The target was a serine aminopeptidase S33 domain-containing protein from Actinomycetes.

Target sequence: MTTRTDTELELTSRWGGRLAATFTPGTGDSAVLLLHGFLSDRRAGGRFDRLADEYSALGHAVLRIDLSGFGSSEGEVVDADRLLDDAHAALDHLDSRGLTRQILHGQSLGSAIALRVAPQRPHVETLVLTGALTGAGNGDTAYPFLDDEQLAAWYRDEDVRLRVDGSVDRTHVVVNRRRPKLGATGTQEELLGAVGVPVLVIHGDTGDQEEALAAITAAGEHLLPAGSRVVVIPGATHTFYESQDAVAALVSEWVSRRVPVAVPDAT

Starting nanobody sequence: QLQLVESGGGLVQAGGSMRLSCAASGSSTSNRFGWHRQAPGKQRELVAAIGNKGTYYDDSVKGRFTISRDNTKNTVYLQMNSLKVEDTAVYYCARLILIDWVAITYWGQGTQVTVSS

In silico complex, binder last:
């Protein structure tokens, strides 16, 4: 296994907040941006460390950020406009390094961000999405699993604190009904039709949440850009903790074809 | 796959009662169900919601409507009492799958409720 060298750095999001980030240099002009899921961070419980190893072994630079409101980044309340600002700022940073052959890799929430920023980013060549949110959302739904008090607070437009297990940097994530949410308007056809680059979509088949997401993707598969692929990993759940090797193998195969790193000159 | 079928709508006089039913197919028991309504010329609005831990009622129906669930039949109900002309609307059953700040809702086709004076 190639040993990677990580550098901790700080980015400024387009909304002005500080973003904690980790950068791993590559061997050429290509990079991946890893975007984590809800209640997660730039390590994703170790899953993004594993992916950083895989991308780095292929020669790509790797940038990972804590999204605003998560991990060690600023933001007190989760806000979808800020999440989009974060991804744009991270890609601007890659641009500033001359890393202009770009891969967006998003898990769950990160996949929804990737799908929405890619149409505006000419250097993005492909997307890799796990536990993908390929459907349009709606703006008028209660957060599931809230108790009576939390649900009442939610509908009173008060902050609701969600506990984060397994993170040393943040104990709670704060949400509020009145903050912008990804996909509050639009259709699946508009979302997927705007992407413009090939997309690898990876789903599991285990658990009601992941089964529902996979079904939504299957219904919209014909809307994905030409050259896109949908893969279902048997036994995988929405988090892919138990399926990291299978994910890494799919990523390596896909990215090697789509964004090859130049072979050094033998002379 | 999840499908939602509403029934029980129709015509009722003001002050009357009506019970709506929503039969859901599929295997999930962990997601939130709700009843929404849309009056002519108005936006669809949440009327009541029920999940694993809590219920919610819009102020306009509190004390008059009751949402309940029968998990053995995979069915959600809306008992509507003391109906008013203002309750006239198409009523939609919804199942919410909130996944990472992106809410995904399955909708039924709707059932008309008409309250006459």
């Amino acid at each position: 296994m190639t040993t990677r060298t990580d550098t901790e750095l700080e980015l400024t999001s387009r909304w002005g907040g500080r973003l904690a980030a980790t950068f791993t240099p590559g061997t050429g002009d290509s990079a991946v941006l890893l975007l984590h899921g809800f209640l997660s961070d730039r390590r994703a419980g170790g899953r993004f460390d594993r992916l950083a190893d895989e991308y780095s072994a292929l020669g790509h630079a790797v940038l990972r950020i804590d999204l605003s409101g998560f991990g060690s980044s600023e933001g007190e309340v989760v806000d979808a406009d800020r999440l989009l600002d974060d991804a744009h700022a991270a890609l601007d940073h890659l641009d500033s390094r001359g890393l202009t052959r770009q891969i967006l890799h998003g898990q769950s929430l990160g996949s929804a961000i990737a799908l929405r920023v890619a149409p505006q980013r000419p250097h993005v060549e492909t997307l890799v999405l796990t536990g993908a949110l390929t459907g349009a959302g709606n703006g008028d739904t209660a957060y599931p699993f809230l108790d009576d008090e939390q649900l009442a607070a939610w509908y009173r437009d008060e902050d609701v604190r969600l506990r984060v297990d397994g993170s040393v940097d943040r104990t709670h994530v704060v949400v509020n009904r009145r903050r912008p949410k990804l996909g509050a308007t639009g259709t699946q056809e508009e979302l997927l039709g705007a992407v413009g680059v090939p997309v690898l979509v990876i789903h599991g088949d285990t658990g009601d949440q992941e089964e529902a997401l996979a079904a939504i993707t299957a219904a919209g598969e014909h809307l994905l850009p030409a050259g896109s692929r949908v893969v279902v990993i048997p036994g995988a759940t929405h988090t892919f903790y138990e399926s990291q090797d299978a994910v890494a193998a799919l990523v390596s195969e896909w990215v090697s074809r789509r964004v090859p790193v130049a072979v050094p000159d033998a002379t | 796959q999840l499908q939602l079928v509403e029934s029980g709508g129709g015509l009722v006089q003001a002050g009357g009662s009506m019970r709506l039913s929503c039969a859901a197919s599929g295997s999930s028991t962990s997601n939130r169900f709700g009843w929404h309504r849309q009056a002519p010329g108005k936006q669809r609005e949440l009327v009541a919601a029920i999940g694993n831990k809590g219920t919610y009622y819009d102020d306009s129906v509190k004390g008059r409507f009751t949402i309940s669930r029968d998990n053995t039949k995979n069915t959600v109900y809306l008992q509507m009492n003391s109906l008013k002309v203002e309750d006239t609307a198409v009523y939609y059953c919804a199942r919410l799958i909130l996944i990472d700040w992106v809410a995904i809702t399955y909708w039924g086709q709707g059932t008309q409720v008409t309250v006459s004076s």

All structures and effects described here were predicted rather than measured, and real binding may differ.

## Mutant 1: S30N

The predicted effect of S30N was to improve binding over the starting design. In CDR1, serine had rested against target F145, whereas asparagine only grazed target P144. Binder K53 also lost its contact with target D147. These sparser contacts did not explain the gain. The mutant became the baseline, the best design so far and the parent for further edits.

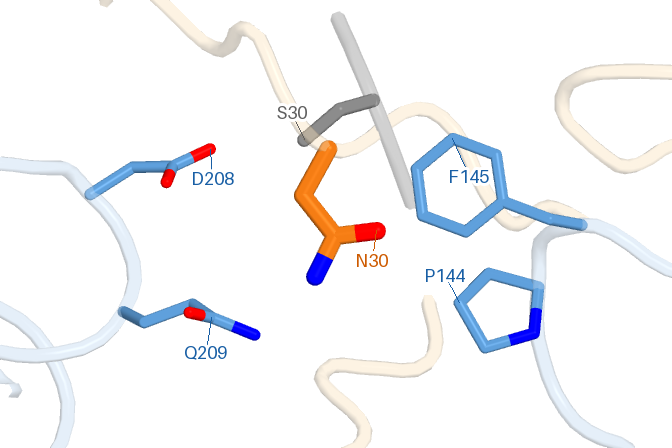
S30N near target P144, F145, D208 and Q209, with the old side chain gray, the new one orange and target residues blue. Here and below, any dashes link polar atoms that lie close in one sampled model; a bond that most other predictions lack is treated as absent in the text.

## Mutant 2: N52G, I99N, Y106R

The model suggested that N52G, I99N and Y106R left affinity far lower than before, with no reliable bound pose. Binder N52 had formed a backbone hydrogen bond with target P144, and binder I99 had packed among target L133, Q209, L213 and H238. Binder Y106 had only brushed target A212. Placing a polar amide against two leucines was a plausible cost, but the edits were not separated. The baseline was kept.

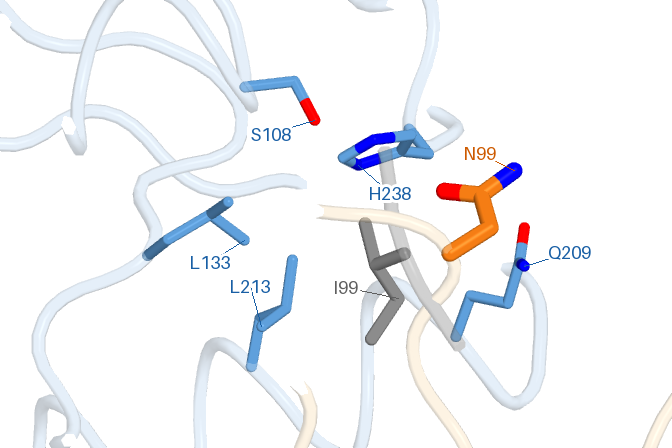
I99N laid onto the earlier pose, near target L133, Q209, L213 and H238.

## Mutant 3: N52S, T55S

For the N52S, T55S mutant, binding was expected to be much weaker than the baseline's. In CDR2, N52 had touched target F145 and bonded to target P144, while binder T55 had bonded to target D148. Both hydrogen bonds used binder backbone, which serine retains, so the original side chains may have helped shape the loop. The mutant could not be placed confidently and was dropped.

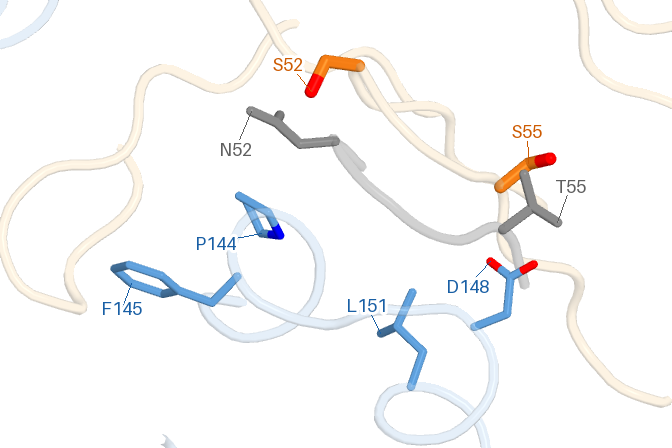
N52S and T55S near target P144, F145, D148 and L151.

## Mutant 4: L98M, Y106F

Together, L98M and Y106F sharply reduced predicted binding, leaving the pose uncertain. In CDR3, L98 had lain against target T141, Y143 and P144, with a backbone hydrogen bond to target Q209. Binder Y106 had been peripheral. The more flexible methionine or the missing tyrosine hydroxyl might have unsettled the loop, and neither edit was retained.

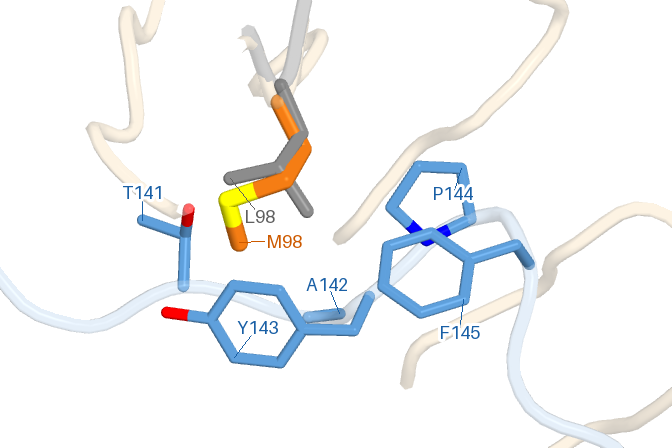
L98M beside the target stretch from T141 to F145.

## Mutant 5: L98P

According to the model, L98P left affinity far below that of this baseline, which was kept. No dependable pose showed what became of the leucine's contacts with target T141, Y143, P144 and Q209. Proline restricts the backbone, and that restriction may have been incompatible with the way this particular design sat on the target.

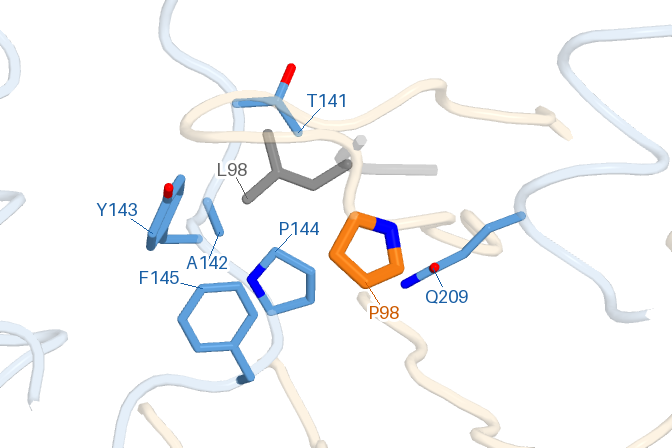
L98P near target T141, Y143, P144 and Q209.

## Mutant 6: R32Y

With R32Y, expected binding was about on par with the baseline's. The CDR1 arginine had made a salt bridge to target D140 and a hydrogen bond to the backbone of target A142. Tyrosine gave these up, but packed against target A142 and P144 and hydrogen-bonded to target Y155. Binder CDR3 both gained and lost contacts. The exchanges apparently balanced, suggesting that the salt bridge was replaceable. The edit was not adopted.

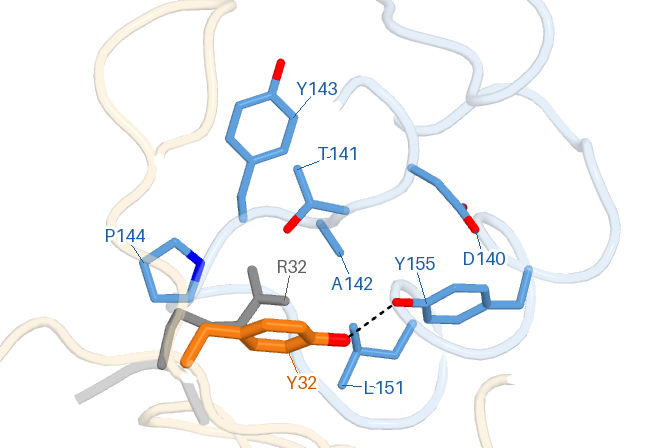
R32Y near target D140, A142, P144 and Y155.

## Mutant 7: R32V, N52D

The computed effect of R32V with N52D was to improve binding. Valine traded the salt bridge for nonpolar contact with target A142 and P144. Aspartate kept the backbone bond to target P144 and shifted its packing there from target F145. Binder A49 gained contact with target Y155, although binder S28 lost its hydrogen bond to target D208. A closer fit around the target proline may have helped, but neither edit could be credited alone. Both entered the baseline.

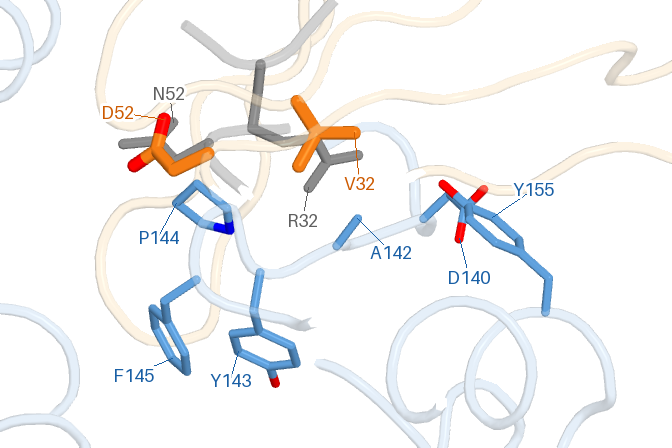
R32V and N52D near target D140, A142, P144, F145 and Y155.

## Mutant 8: V32Y, D100L

The model indicated that V32Y and D100L left affinity much lower than before. In CDR3, D100 had hydrogen-bonded to target S108 and to the backbone of target F38 and L109. Leucine, unable to make those bonds, lay against target F38, Y143 and F145. Binder Y32 again reached target Y155. Because that tyrosine had been tolerated earlier, albeit in place of arginine, the lost polar bonds seemed the likelier cause. Both edits were discarded.

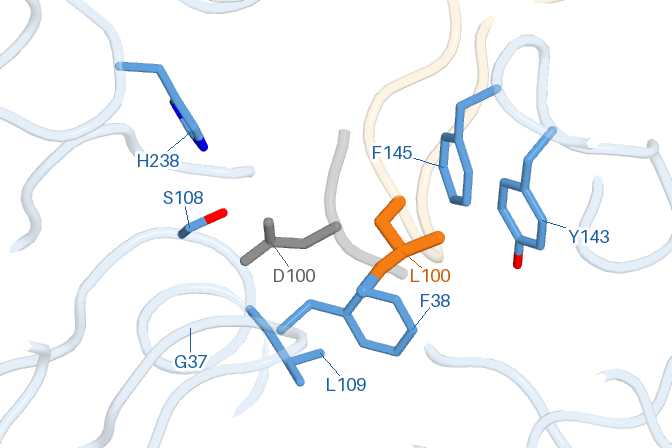
D100L near target F38, S108, L109, Y143 and F145.

## Mutant 9: Y56I

For Y56I, binding was expected to be far weaker than the baseline's, and no convincing complex emerged. The CDR2 tyrosine had covered L151, A152 and Y155 on a target helix. Isoleucine is also hydrophobic, but its shorter, branched side chain probably could not span that surface as a flat ring did. Tyrosine was retained.

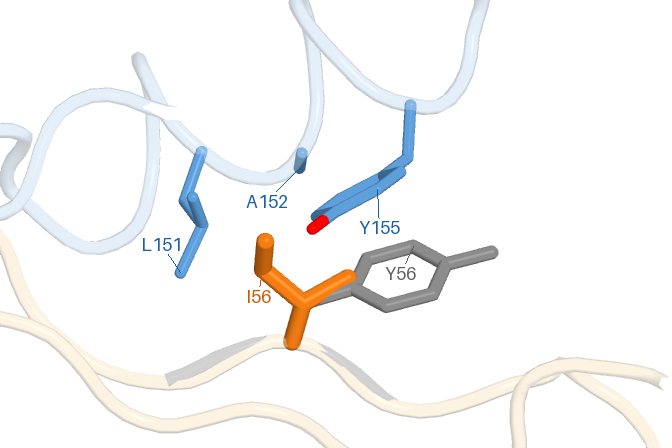
Y56I laid onto the earlier pose, beside target L151, A152 and Y155.

## Mutant 10: G54Y

G54Y greatly reduced predicted binding and gave no trustworthy pose. In CDR2, G54 had made a backbone-to-backbone hydrogen bond with target L146. That close approach may have left no room for a ring, or required a turn that glycine adopts most easily. The baseline was unchanged.

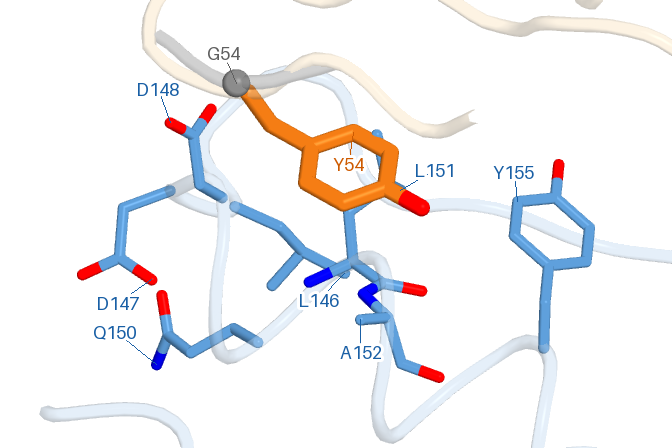
G54Y laid onto the earlier pose, near target L146, D147, D148 and L151.

## Mutant 11: D100S

The model suggested that D100S left affinity roughly where it was. Serine lost the bonds to the backbone of target F38 and L109, but kept one to target S108 and added others to target Q209 and H238. It also touched target L133. Read alongside the leucine mutant, this implied that hydrogen bonding mattered more here than negative charge. Aspartate stayed in the baseline.

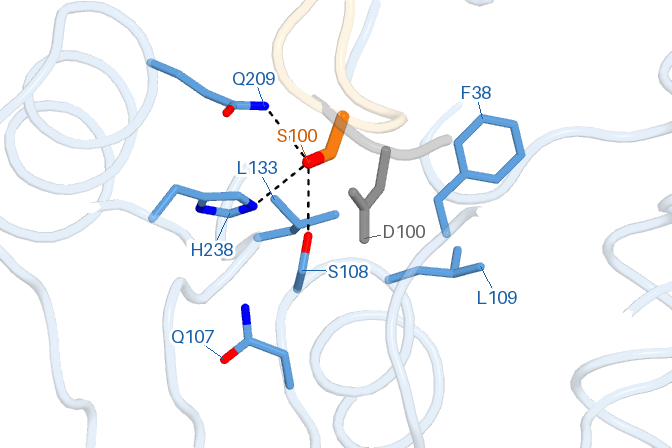
D100S near target F38, S108, L109, Q209 and H238.

## Mutant 12: L98P

For L98P on the current baseline, binding was expected to be stronger. Proline packed against target P144 instead of T141 and Y143, and preserved the backbone bond to target Q209. Nearby, binder I97 met target Q209, binder I104 met target A212, and the backbone of binder V102 bonded to target T141.

The same edit had fared very poorly in mutant 5, which differed only in lacking R32V and N52D. Those edits, also beside target P144, may have seated the binder so that a stiffer CDR3 now fitted. L98P was carried forward.

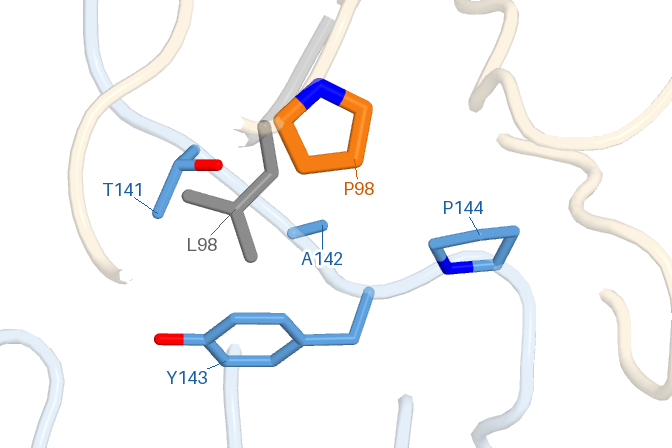
L98P beside target T141, A142, Y143 and P144.

## Mutant 13: P98I

The modelled effect of P98I was to reduce binding. Isoleucine returned to target T141 and Y143, much like the earlier leucine, but lacked the backbone bond to target Q209. Backbone bonds from binder K53 to target P144 and from binder V102 to target T141 also disappeared. New contacts by binder W101 apparently did not compensate, and proline was kept.

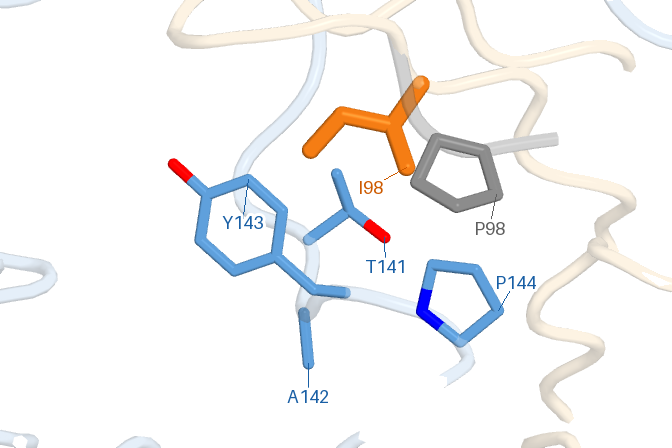
P98I beside target T141, A142, Y143 and P144.

## Mutant 14: V32Y, V102G, T105D

In the model, V32Y, V102G and T105D left affinity far lower than before. Binder V102 had packed against target K181 and bonded to target T141, whereas glycine only skimmed target Y143. Binder T105 had rested on target N138, which aspartate scarcely reached. The bond from binder Y32 to target Y155 reappeared. A looser CDR3 was a reasonable explanation, though the tyrosine could also have contributed. None of the edits was kept.

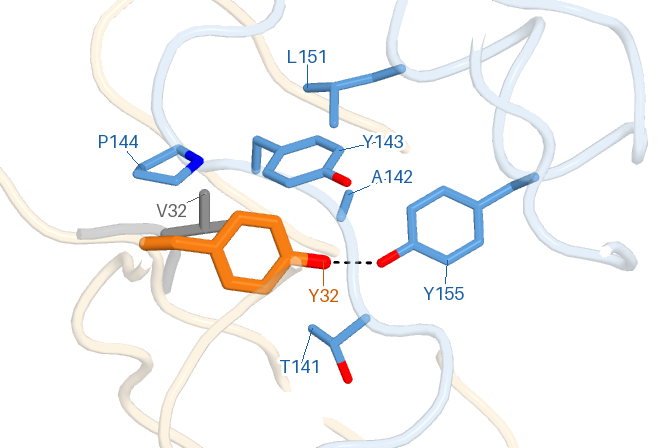
V32Y near target T141, A142, P144 and Y155.

## Mutant 15: S28L, L96S, V102I

For the S28L, L96S, V102I mutant, expected binding was stronger than the baseline's. Binder position 28 had no stable target contact before or after, and position 96 stayed against target T141. Binder I102 exchanged valine's firmer contacts for light ones with target L133, G137 to G139, K181 and L182. Binder W101 gained target L182, while binder I99 lost target L133. The larger side chain at 102 may have filled space better, but the contacts singled out no cause. All three edits joined the baseline.

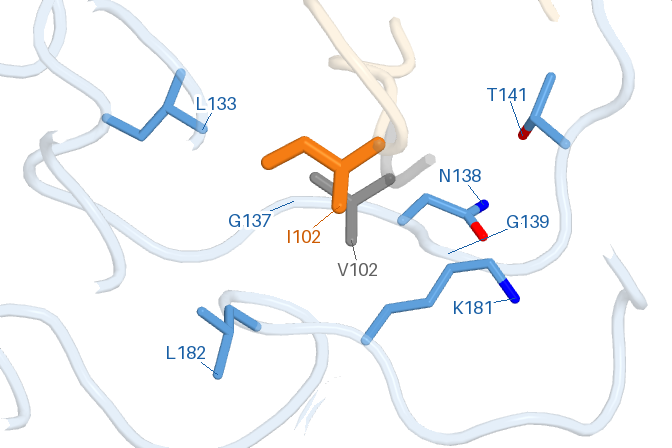
V102I among target L133, G137, N138, G139, K181 and L182.

## Mutant 16: G54H

G54H was predicted to reduce binding severely, and it was not adopted. The complex could not be modelled with confidence. As with tyrosine, a bulky ring probably disrupted the close backbone pairing between binder G54 and target L146.

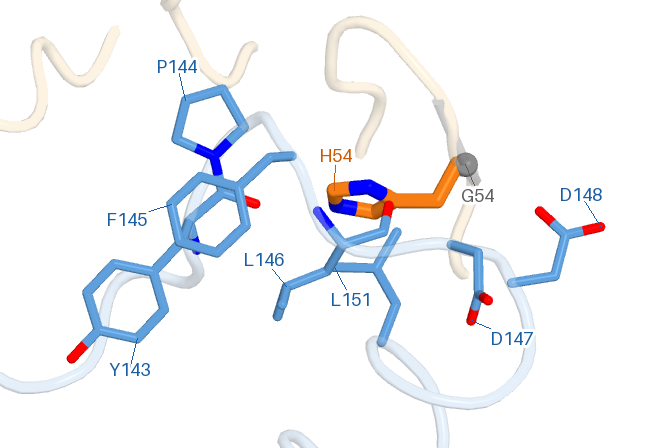
G54H laid onto the earlier pose, near target F145, L146, D147 and D148.

## Final design and target preferences

The best design overall was mutant 15, carrying S28L, S30N, R32V, N52D, L96S, L98P and V102I. Its predicted binding was far better than that of the start, and its interface was modelled confidently.

Final sequence: QLQLVESGGGLVQAGGSMRLSCAASGSLTNNVFGWHRQAPGKQRELVAAIGDKGTYYDDSVKGRFTISRDNTKNTVYLQMNSLKVEDTAVYYCARSIPIDWIAITYWGQGTQVTVSS

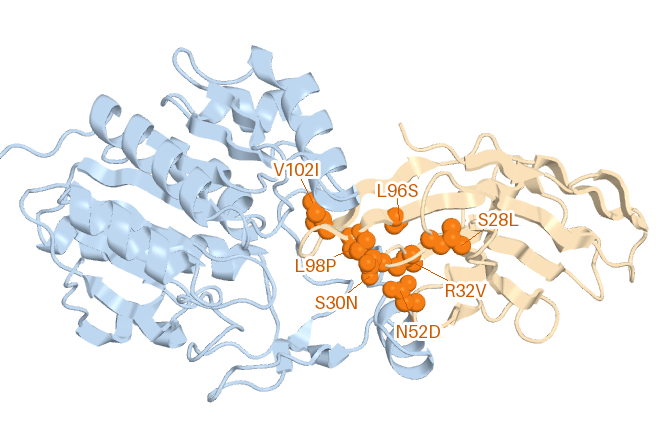
The final complex, with the target pale blue, the binder pale orange and side chains that differ from the start as orange spheres.

The predictions favored a CDR3 with a hydrogen-bonding residue between hydrophobic neighbors. Aspartate or serine suited binder position 100, beside target S108. On either side, binder I99 lay against target Q209 and L213, and binder W101, which was never varied, occupied a largely nonpolar patch including target F38, V78, L83, L109 and L182. Farther along the binder, valine or isoleucine served at 102, the A103 backbone paired with target N138, and binder I104 covered target I216.

Around target P144, the favored binder combination was compact: valine at 32, aspartate at 52 and proline at 98, with the proline helping only once the other two were present. In CDR2, the predictions favored backbone bonds from positions 52, 54 and 55 to target P144, L146 and D148, with glycine at binder position 54 and an aromatic ring at 56 against the target helix bearing L151 and Y155.

The clearest binder changes to avoid were bulky residues at 54 and isoleucine in place of Y56 or, less severely, P98. Glycine or serine at 52, methionine at 98, asparagine at 99, leucine at 100 and glycine at 102 also accompanied large predicted losses, but only alongside other edits, so their individual costs remained uncertain.